# Reading the interface of a minibinder for succinate-semialdehyde dehydrogenase

The starting design is a 67-residue minibinder that lays one strand alongside a strand of its target, an NAD(P)+-dependent succinate-semialdehyde dehydrogenase from Actinomycetota. All structures and binding effects described here are predicted by computation, not measured.

Target sequence: MDIAALLKSVPTGLWIGGEERAGSSTFEVRNPADDAVLVSVADATAADAIAALDAAAAVQAEWAATPARKRGEILRSVFETITEHADDIAALMTLEMGKVVAESKGEVTYGAEFFRWFAEEAVRIGGRYQHSPAGNGRILVTQQAVGPCYAITPWNFPLAMGTRKMGPAFAAGCTMIVKPAQETPLTMLLLAKLMDDAGLPKGCCRCCRPVIPAVSPPR

Starting binder: MKKIFDIDDNTTVVIDEDGHIAIIQVTPGLFLATVQVYFPDSIDDLDKVMDSVDEVMERRRGLYVVD

Folding the sequences together gives this model.
């Protein structure tokens, strides 16, 4: 395993709109085994967080309107891409948070499964249609994506706690901003790139340390 | 004039100009909103109510925070 090539492959800037951008500040990510700096990663400002929200809003309607079968096929492609790069993801996870490689490989297998499982669940989202109980009208019940999502992931499961939320959210037609733990951002940053490579539309997933916006839920 | 009532963070009721009702409900921890529409006269009224539902869904553009 060429560790230098692996670290170079991780996007360390802000991932906004499917593009990597430099941030105004950075922080170091360190190997817990020897305290060596692995890379520096961009830190998001409030303005960066607003840009990420705007980008998520811009793609949200398009993703939700994507036919459920197509969303499912893209999620299957993500599963296959994670599986293809499983050794790289596991090695990166071990470097940034220190679990043994075998445990990291187990987490990759577990985390990838959410995309395989929810690829098939996407087409099973349903509703109902009936006459009103009084017989004087009709009732239609549908289910729709809630909209852009924000998730915080812990350091000790830097992949699986993200994919556990991403699988069902993307299947439903949501987009997602992920804030990884400061100690372990690299695994989720690599995943965001791999999902883009696998065909997830640009902007459907953000992975950076955005300031949680002061913006209240919409009224 | 349509009326929009935010009952709480998870529930919005829409009453359109003709009095048709939509209830939009999010269950915490799920990624889906359940939209229930009452339309008494004809299927043509459904499109009008669904436009109002789409407007409310767009107003909820803020981030949905996941546990």
């Amino acid at each position: 395993m060429d560790i230098a090539a692996l670290l170079k492959s991780v996007p360390t800037g802000l991932w906004i709109g499917g593009e990597e951008r430099a941030g105004s500040s950075t922080f170091e990510v360190r190997n817990p085994a020897d305290d060596a700096v692995l890379v520096s990663v961009a830190d998001a400002t409030a303005a960066d967080a607003i840009a990420a929200l705007d980008a998520a809003a811009a793609v949200q309607a398009e993703w939700a309107a994507t036919p459920a079968r197509k969303r499912g096929e893209i999620l299957r492609s993500v599963f296959e891409t994670i599986t293809e790069h499983a050794d790289d993801i596991a090695a990166l996870m071990t470097l940034e948070m220190g679990k043994v490689v075998a445990e990291s490989k187990g987490e990759v297998t577990y985390g990838a499964e959410f995309f395989r499982w929810f690829a098939e669940e996407a087409v099973r989202i349903g509703g109902r249609y009936q006459h009103s109980p009084a017989g004087n009208g009709r009732i239609l019940v549908t289910q729709q994506a809630v909209g852009p999502c924000y998730a915080i992931t812990p350091w000790n499961f830097p992949l699986a706690m993200g994919t556990r939320k991403m699988g069902p959210a993307f299947a439903a037609g949501c987009t997602m901003i992920v804030k990884p733990a400061q100690e372990t951002p690299l695994t989720m940053l690599l995943l965001a790139k791999l999902m883009d490579d696998a065909g997830l539309p640009k902007g459907c997933c953000r992975c950076c340390r955005p300031v949680i916006p002061a913006v209240s839920p919409p009224r | 004039m349509k009326k929009i009532f935010d009952i709480d963070d998870n529930t919005t009721v829409v009453i359109d100009e003709d009095g048709h009702i939509a209830i939009i409900q999010v269950t915490p921890g799920l990624f889906l909103a359940t939209v229930q529409v009452y339309f008494p006269d004809s299927i043509d009224d459904l499109d009008k109510v669904m436009d109002s539902v789409d407007e409310v869904m767009e107003r909820r553009r803020g981030l949905y925070v996941v546990d």

Binder residues A33, V35, V37 and F39 form backbone hydrogen bonds with target residues Q144, T142, L140 and R138, respectively. Just before this strand, the binder's F31 nestles among the target's C149, K165, P168, A169 and C174. The binder's tail, L63 to V66, runs along the target's P148 to Y150.

Each trial mutates the parent, meaning the best design so far.

## L32V and P40T

Do L32V and P40T strengthen binding to the target? Yes, predicted binding is stronger.

The smaller valine gives up leucine's packing against target I125, Q143 and A172, while loop position 40 only grazes the target with either residue. Nearby, binder T34 now rests on target Q143, and binder Y38 reaches target S132 and hydrogen-bonds to N136. Replacing proline may let the strand settle differently, though neither mutation is tested alone. Both carry forward.

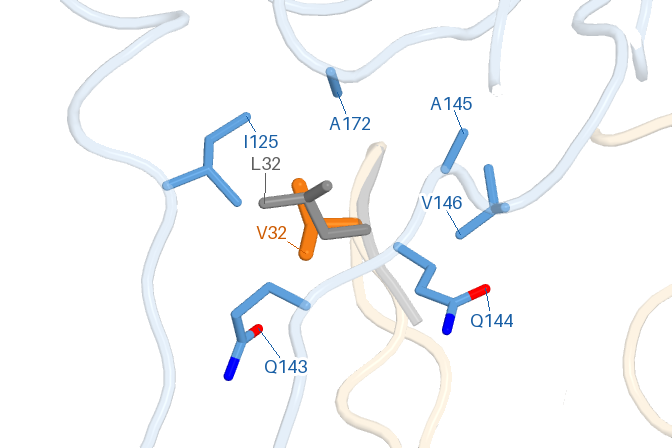
L32V near target I125, Q143 and A172, with the old side chain in gray, the new one in orange and target residues in blue. Here and below, any dashes link polar atoms that lie close in one sampled model; the description keeps to bonds found in a majority of the models.

## A33T and D41G

Does the variant with A33T and D41G hold the target more tightly? Seemingly not; its predicted grip stays similar.

Strand position 33 keeps its backbone bond to target Q144. Glycine at loop position 41 loses the salt bridge to target R138 but makes a backbone hydrogen bond to it, which suggests that the charge pair is dispensable. The parent stays.

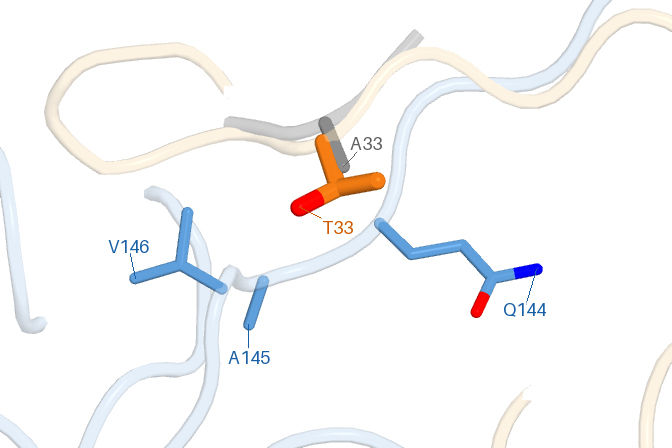
A33T beside target Q144, A145 and V146.

## D41E, E58D, G62Y and D67E

Are D41E, E58D, G62Y and D67E harmful or helpful to the complex? Harmful, in the prediction.

The longer E41 keeps the salt bridge to target R138 but no longer lies against G137. Helix position 58 has no lasting contact, and tail positions 62 and 67 only skim the target. Losing a flexible glycine could strain the tail, but the contacts offer no clear cause. The parent is retained.

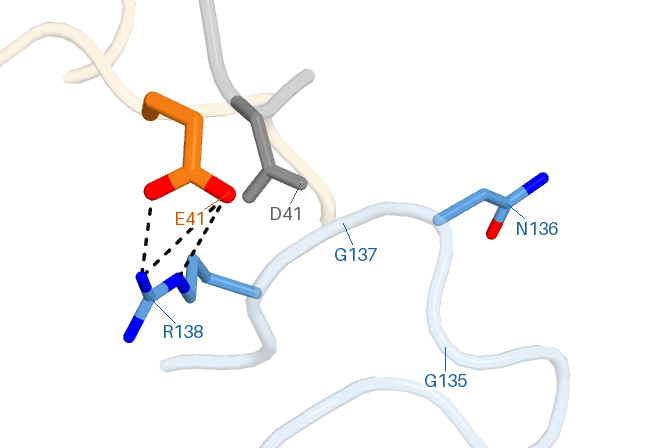
D41E near target G137 and R138.

## F31Y, T34V, F39A and I43A

Is the combination of F31Y, T34V, F39A and I43A bad news for binding? Yes, modelled binding suffers.

Tyrosine at 31 brings a hydroxyl into a largely nonpolar pocket and loses contact with target K165. Valine at 34 cannot make threonine's hydrogen bond to target Q143. Alanine at 39 keeps its backbone bond but has no ring to lay against target Y129 and R138, and position 43 also lets go of R138. Any of these losses could contribute, and the variant is dropped.

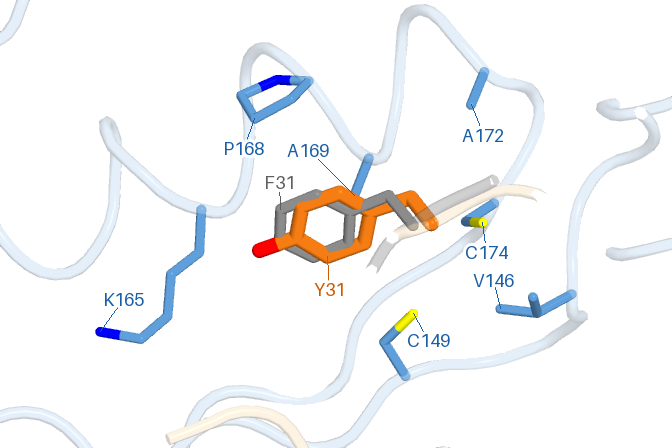
F31Y among target C149, K165, P168 and A169.

## D41T and V53I

Say we engineer D41T and V53I into the binder: gain, loss or no real change? A predicted loss.

Threonine trades the salt bridge to target R138 for a backbone hydrogen bond, while the binder's helix residue I53 only brushes target L140 and Q144. Glycine made the same trade at 41 without an overall penalty, so the missing charge is an unconvincing explanation. The cause is unclear, and the parent stands.

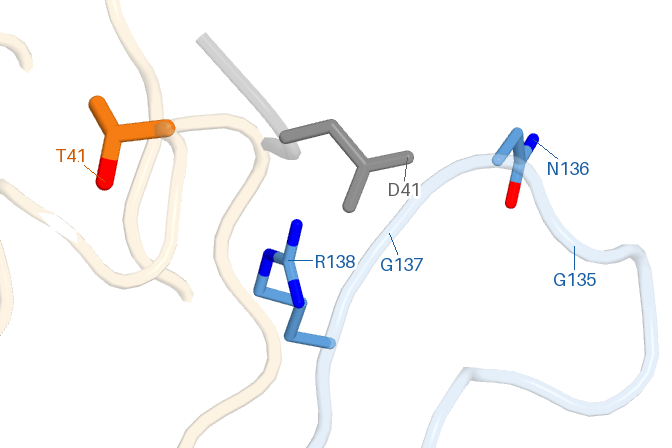
D41T near target G137 and R138.

## V32L, A33T, Y38F and M50F

Do V32L, A33T, Y38F and M50F strengthen binding? No, computed binding stays about the same.

Leucine regains its packing with target I125, Q143 and A172, and position 33 keeps its backbone bond. Phenylalanine at 38 stays against the target's loop but loses the hydrogen bonds to N136. In the helix, F50 keeps target L140 and loses T142. Gains and losses may cancel, and nothing carries forward.

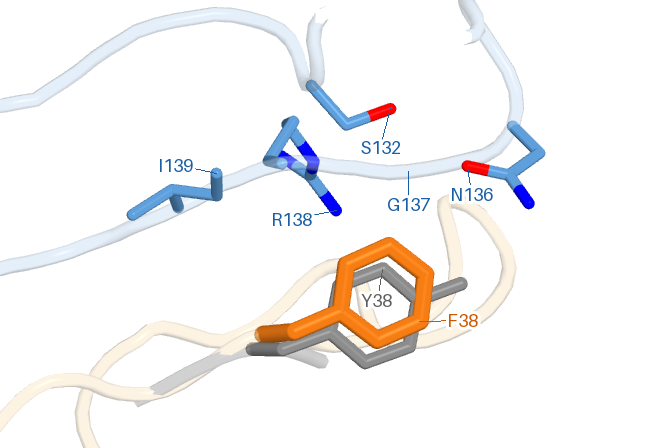
Y38F beside target S132, N136 and G137.

## G29M, F39S, I43F and L63M

Does the variant with G29M, F39S, I43F and L63M hold on more tightly? Seemingly not; its modelled grip loosens.

Methionine at 63 keeps leucine's contacts, including target L53 and Y150, and adds I177. However, S39 loses the ring's packing with target Y129 and R138, and neither M29 nor F43 holds a lasting contact. Binder T34 also parts from target Q143. The losses along the strand plausibly outweigh the tail's extra reach, and the parent remains.

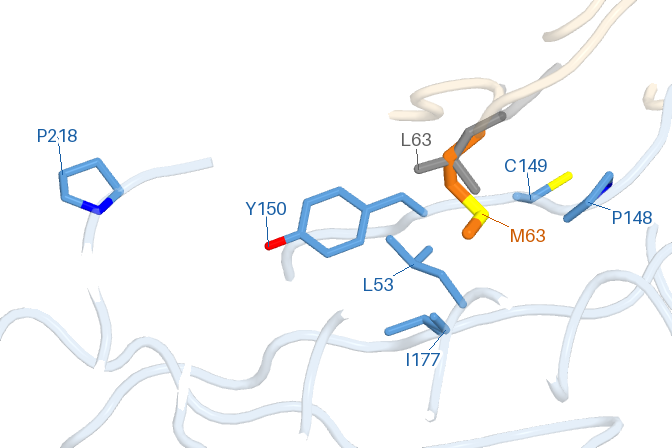
L63M among target L53, P148, Y150 and I177.

## F31Y, V32S, T34I and M57F

Are F31Y, V32S, T34I and M57F harmful or helpful? Harmful, by prediction.

This time Y31 keeps all of phenylalanine's contacts, and S32 touches as lightly as valine did. Helix residue F57 gains packing against target Q144 and A145, but I34 loses the hydrogen bond to Q143. That lost bond is a suspect, as is the cost of burying a hydroxyl at 31. The parent is kept.

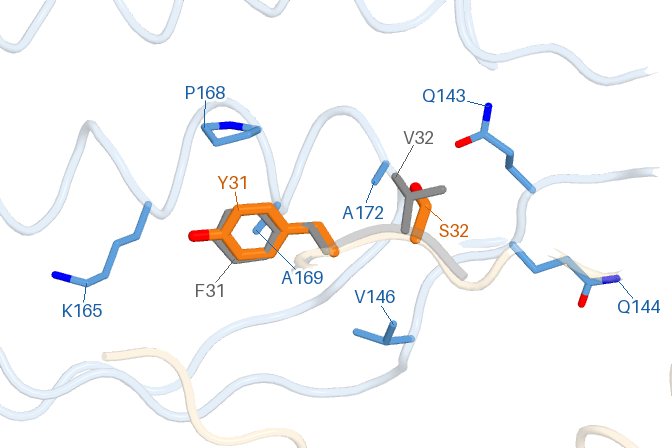
F31Y and V32S near target Q143, V146, P168 and A172.

## Y38H and F39D

Is pairing Y38H with F39D bad news for binding? Yes, binding is predicted to suffer.

Histidine leaves the target's S132, N136 and G137 for I139. Aspartate might seem a natural partner for target R138, yet it forms no salt bridge and keeps only the backbone bond. A ring lying along the arginine appears to serve better than an opposite charge. Neither mutation is kept.

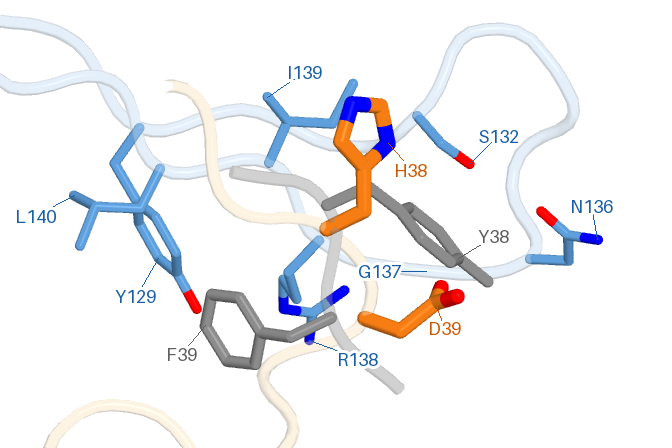
Y38H and F39D near target Y129, N136, R138 and I139.

## E58Q and Y64R

Say we introduce E58Q and Y64R: gain, loss or no real change? No real change is predicted.

Position 58 stays clear of the target. Arginine at 64 sheds some of tyrosine's contacts but still rests on target V146 and keeps the backbone bonds to P148 and Y150. This tail position seems to work mainly through its backbone. The parent stays.

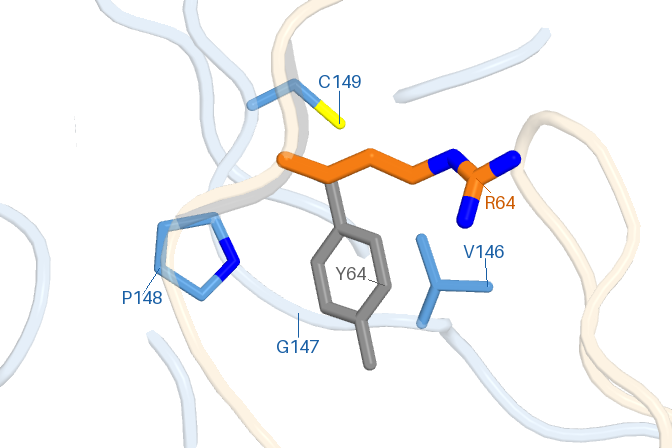
Y64R beside target V146, P148 and C149.

## F31R, V37A, D44L and M57F

Do F31R, V37A, D44L and M57F strengthen binding? No, predicted binding gets much weaker.

The variant cannot be placed reliably on the target, so its contacts are unknown. Arginine would put a charge into the greasy pocket at 31, close to target K165, and alanine at 37 could weaken the strand that pairs with target L140. Positions 44 and 57 had only glancing contacts. The pocket is a likely culprit, though unproven, and the variant is discarded.

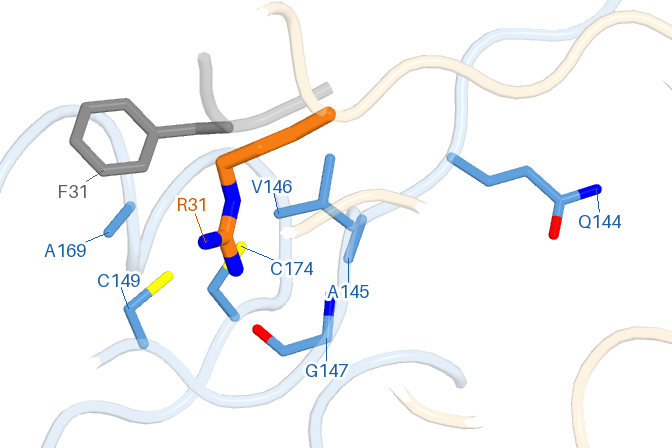
F31R laid onto the parent's pose, near target V146, C149, A169 and C174.

## Y64L and D67R

Does the variant with Y64L and D67R hold on more tightly? Seemingly not; its computed grip stays similar.

Leucine preserves the backbone bonds at 64 and lies against target V146 and C149. R67 reaches target I152, and binder R61 and V66 add hydrogen bonds. These extra contacts around the tail bring no net benefit, so the parent is unchanged.

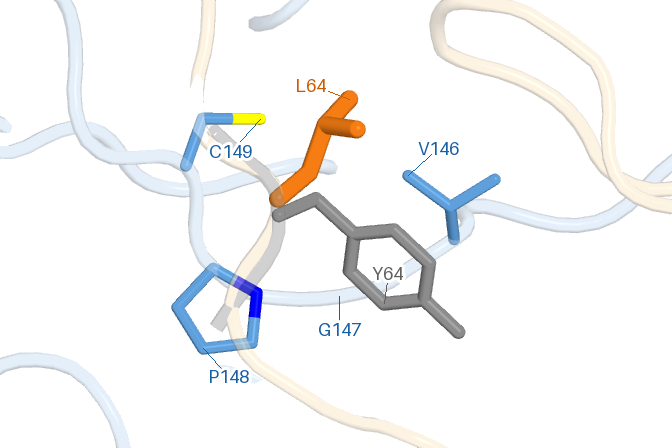
Y64L beside target V146, P148 and C149.

## V32L and Y38W

Are V32L and Y38W harmful or helpful? Helpful, according to the prediction.

Leucine again fills the space by target I125, Q143 and A172. Tryptophan lies against target N136 and G137 and, unlike phenylalanine, can hydrogen-bond to N136. Since V32L also appeared in a neutral variant, the gain may depend on its companions. Both mutations enter the parent.

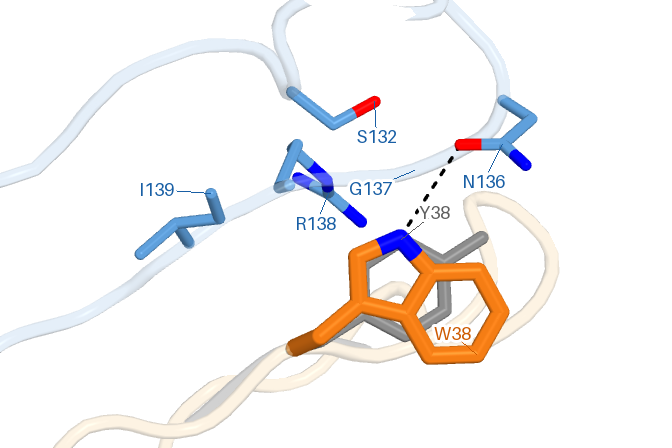
Y38W beside target S132, N136 and G137.

## W38K and F39Q

Is the pair W38K and F39Q bad news for binding? Yes, predicted binding suffers badly.

Lysine abandons target N136 and G137 and merely brushes R138, whose like charge may repel it. Glutamine hydrogen-bonds to target Y129 but loses the ring's packing. Binder D41 and I43 also lose backbone hydrogen bonds to target R138, so removing both aromatics seems to loosen this whole end. The parent stands.

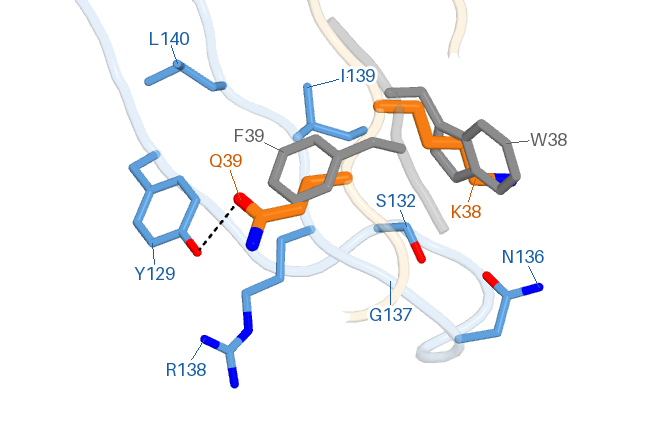
W38K and F39Q near target Y129, N136 and R138.

## L30P, W38E, D41N and E55K

Say we engineer in L30P, W38E, D41N and E55K: gain, loss or no real change? A predicted gain.

Neither P30 nor K55 has a lasting target contact. E38 moves from target N136 and G137 to I139, and N41 gives up the salt bridge to R138. Meanwhile, binder V37 settles against target L140, and binder I43 against Y129 and R138. F39 leaves Y129 but stays on R138. This repacking may explain the gain, though no single mutation can be credited. All four are kept.

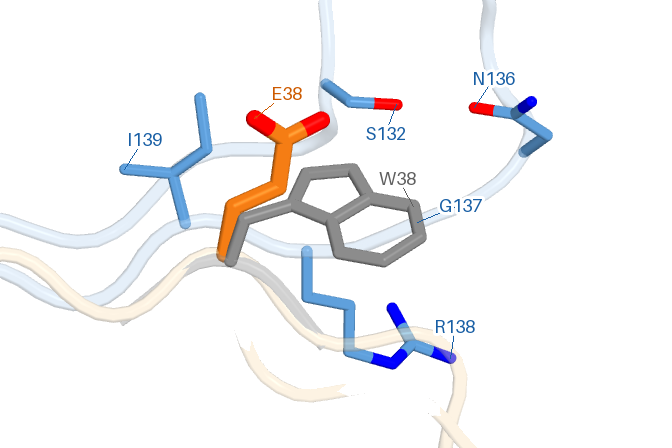
W38E near target N136, G137 and I139.

## What this target wants from a binder

That variant is the best overall, predicted to bind far better than the start, with a confidently modelled interface. It carries L30P, Y38E, P40T, D41N and E55K, with leucine restored at 32.

Final binder: MKKIFDIDDNTTVVIDEDGHIAIIQVTPGPFLATVQVEFTNSIDDLDKVMDSVDKVMERRRGLYVVD

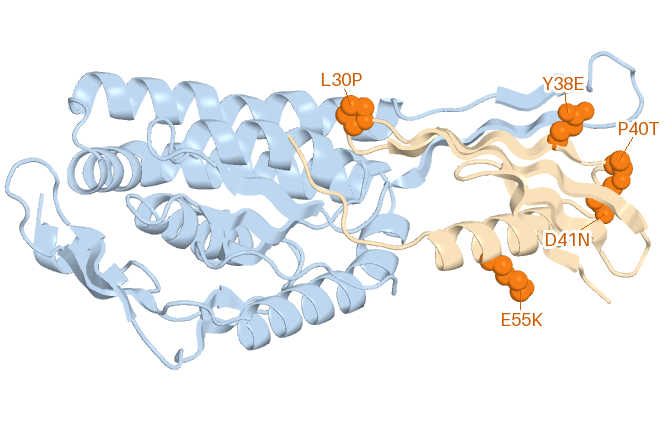
The final complex, with the target in pale blue, the binder in pale orange and side chains that differ from the start as orange spheres.

The predictions favor a binder strand whose positions 33, 35, 37 and 39 pair with the target's backbone from Q144 to R138, supported by tail positions 64 and 66 bonding to target Y150.

They also favor phenylalanine at both ends of that strand: F31 in the pocket around target P168 and A169, and F39 against target R138. Every variant replacing either fared worse, although always alongside other mutations. Nonpolar side chains supply further packing, with L32 by target I125 and A172, V37 and M50 on L140, I43 on Y129 and R138, and L63 on L53 and Y150.

Positions 38, 41 and 64 appear more permissive, and a salt bridge from 41 is not required. The predictions argue against polar or charged replacements at 31, small or polar ones at 39, and, more tentatively, nonpolar substitutes for T34 or lysine at 38.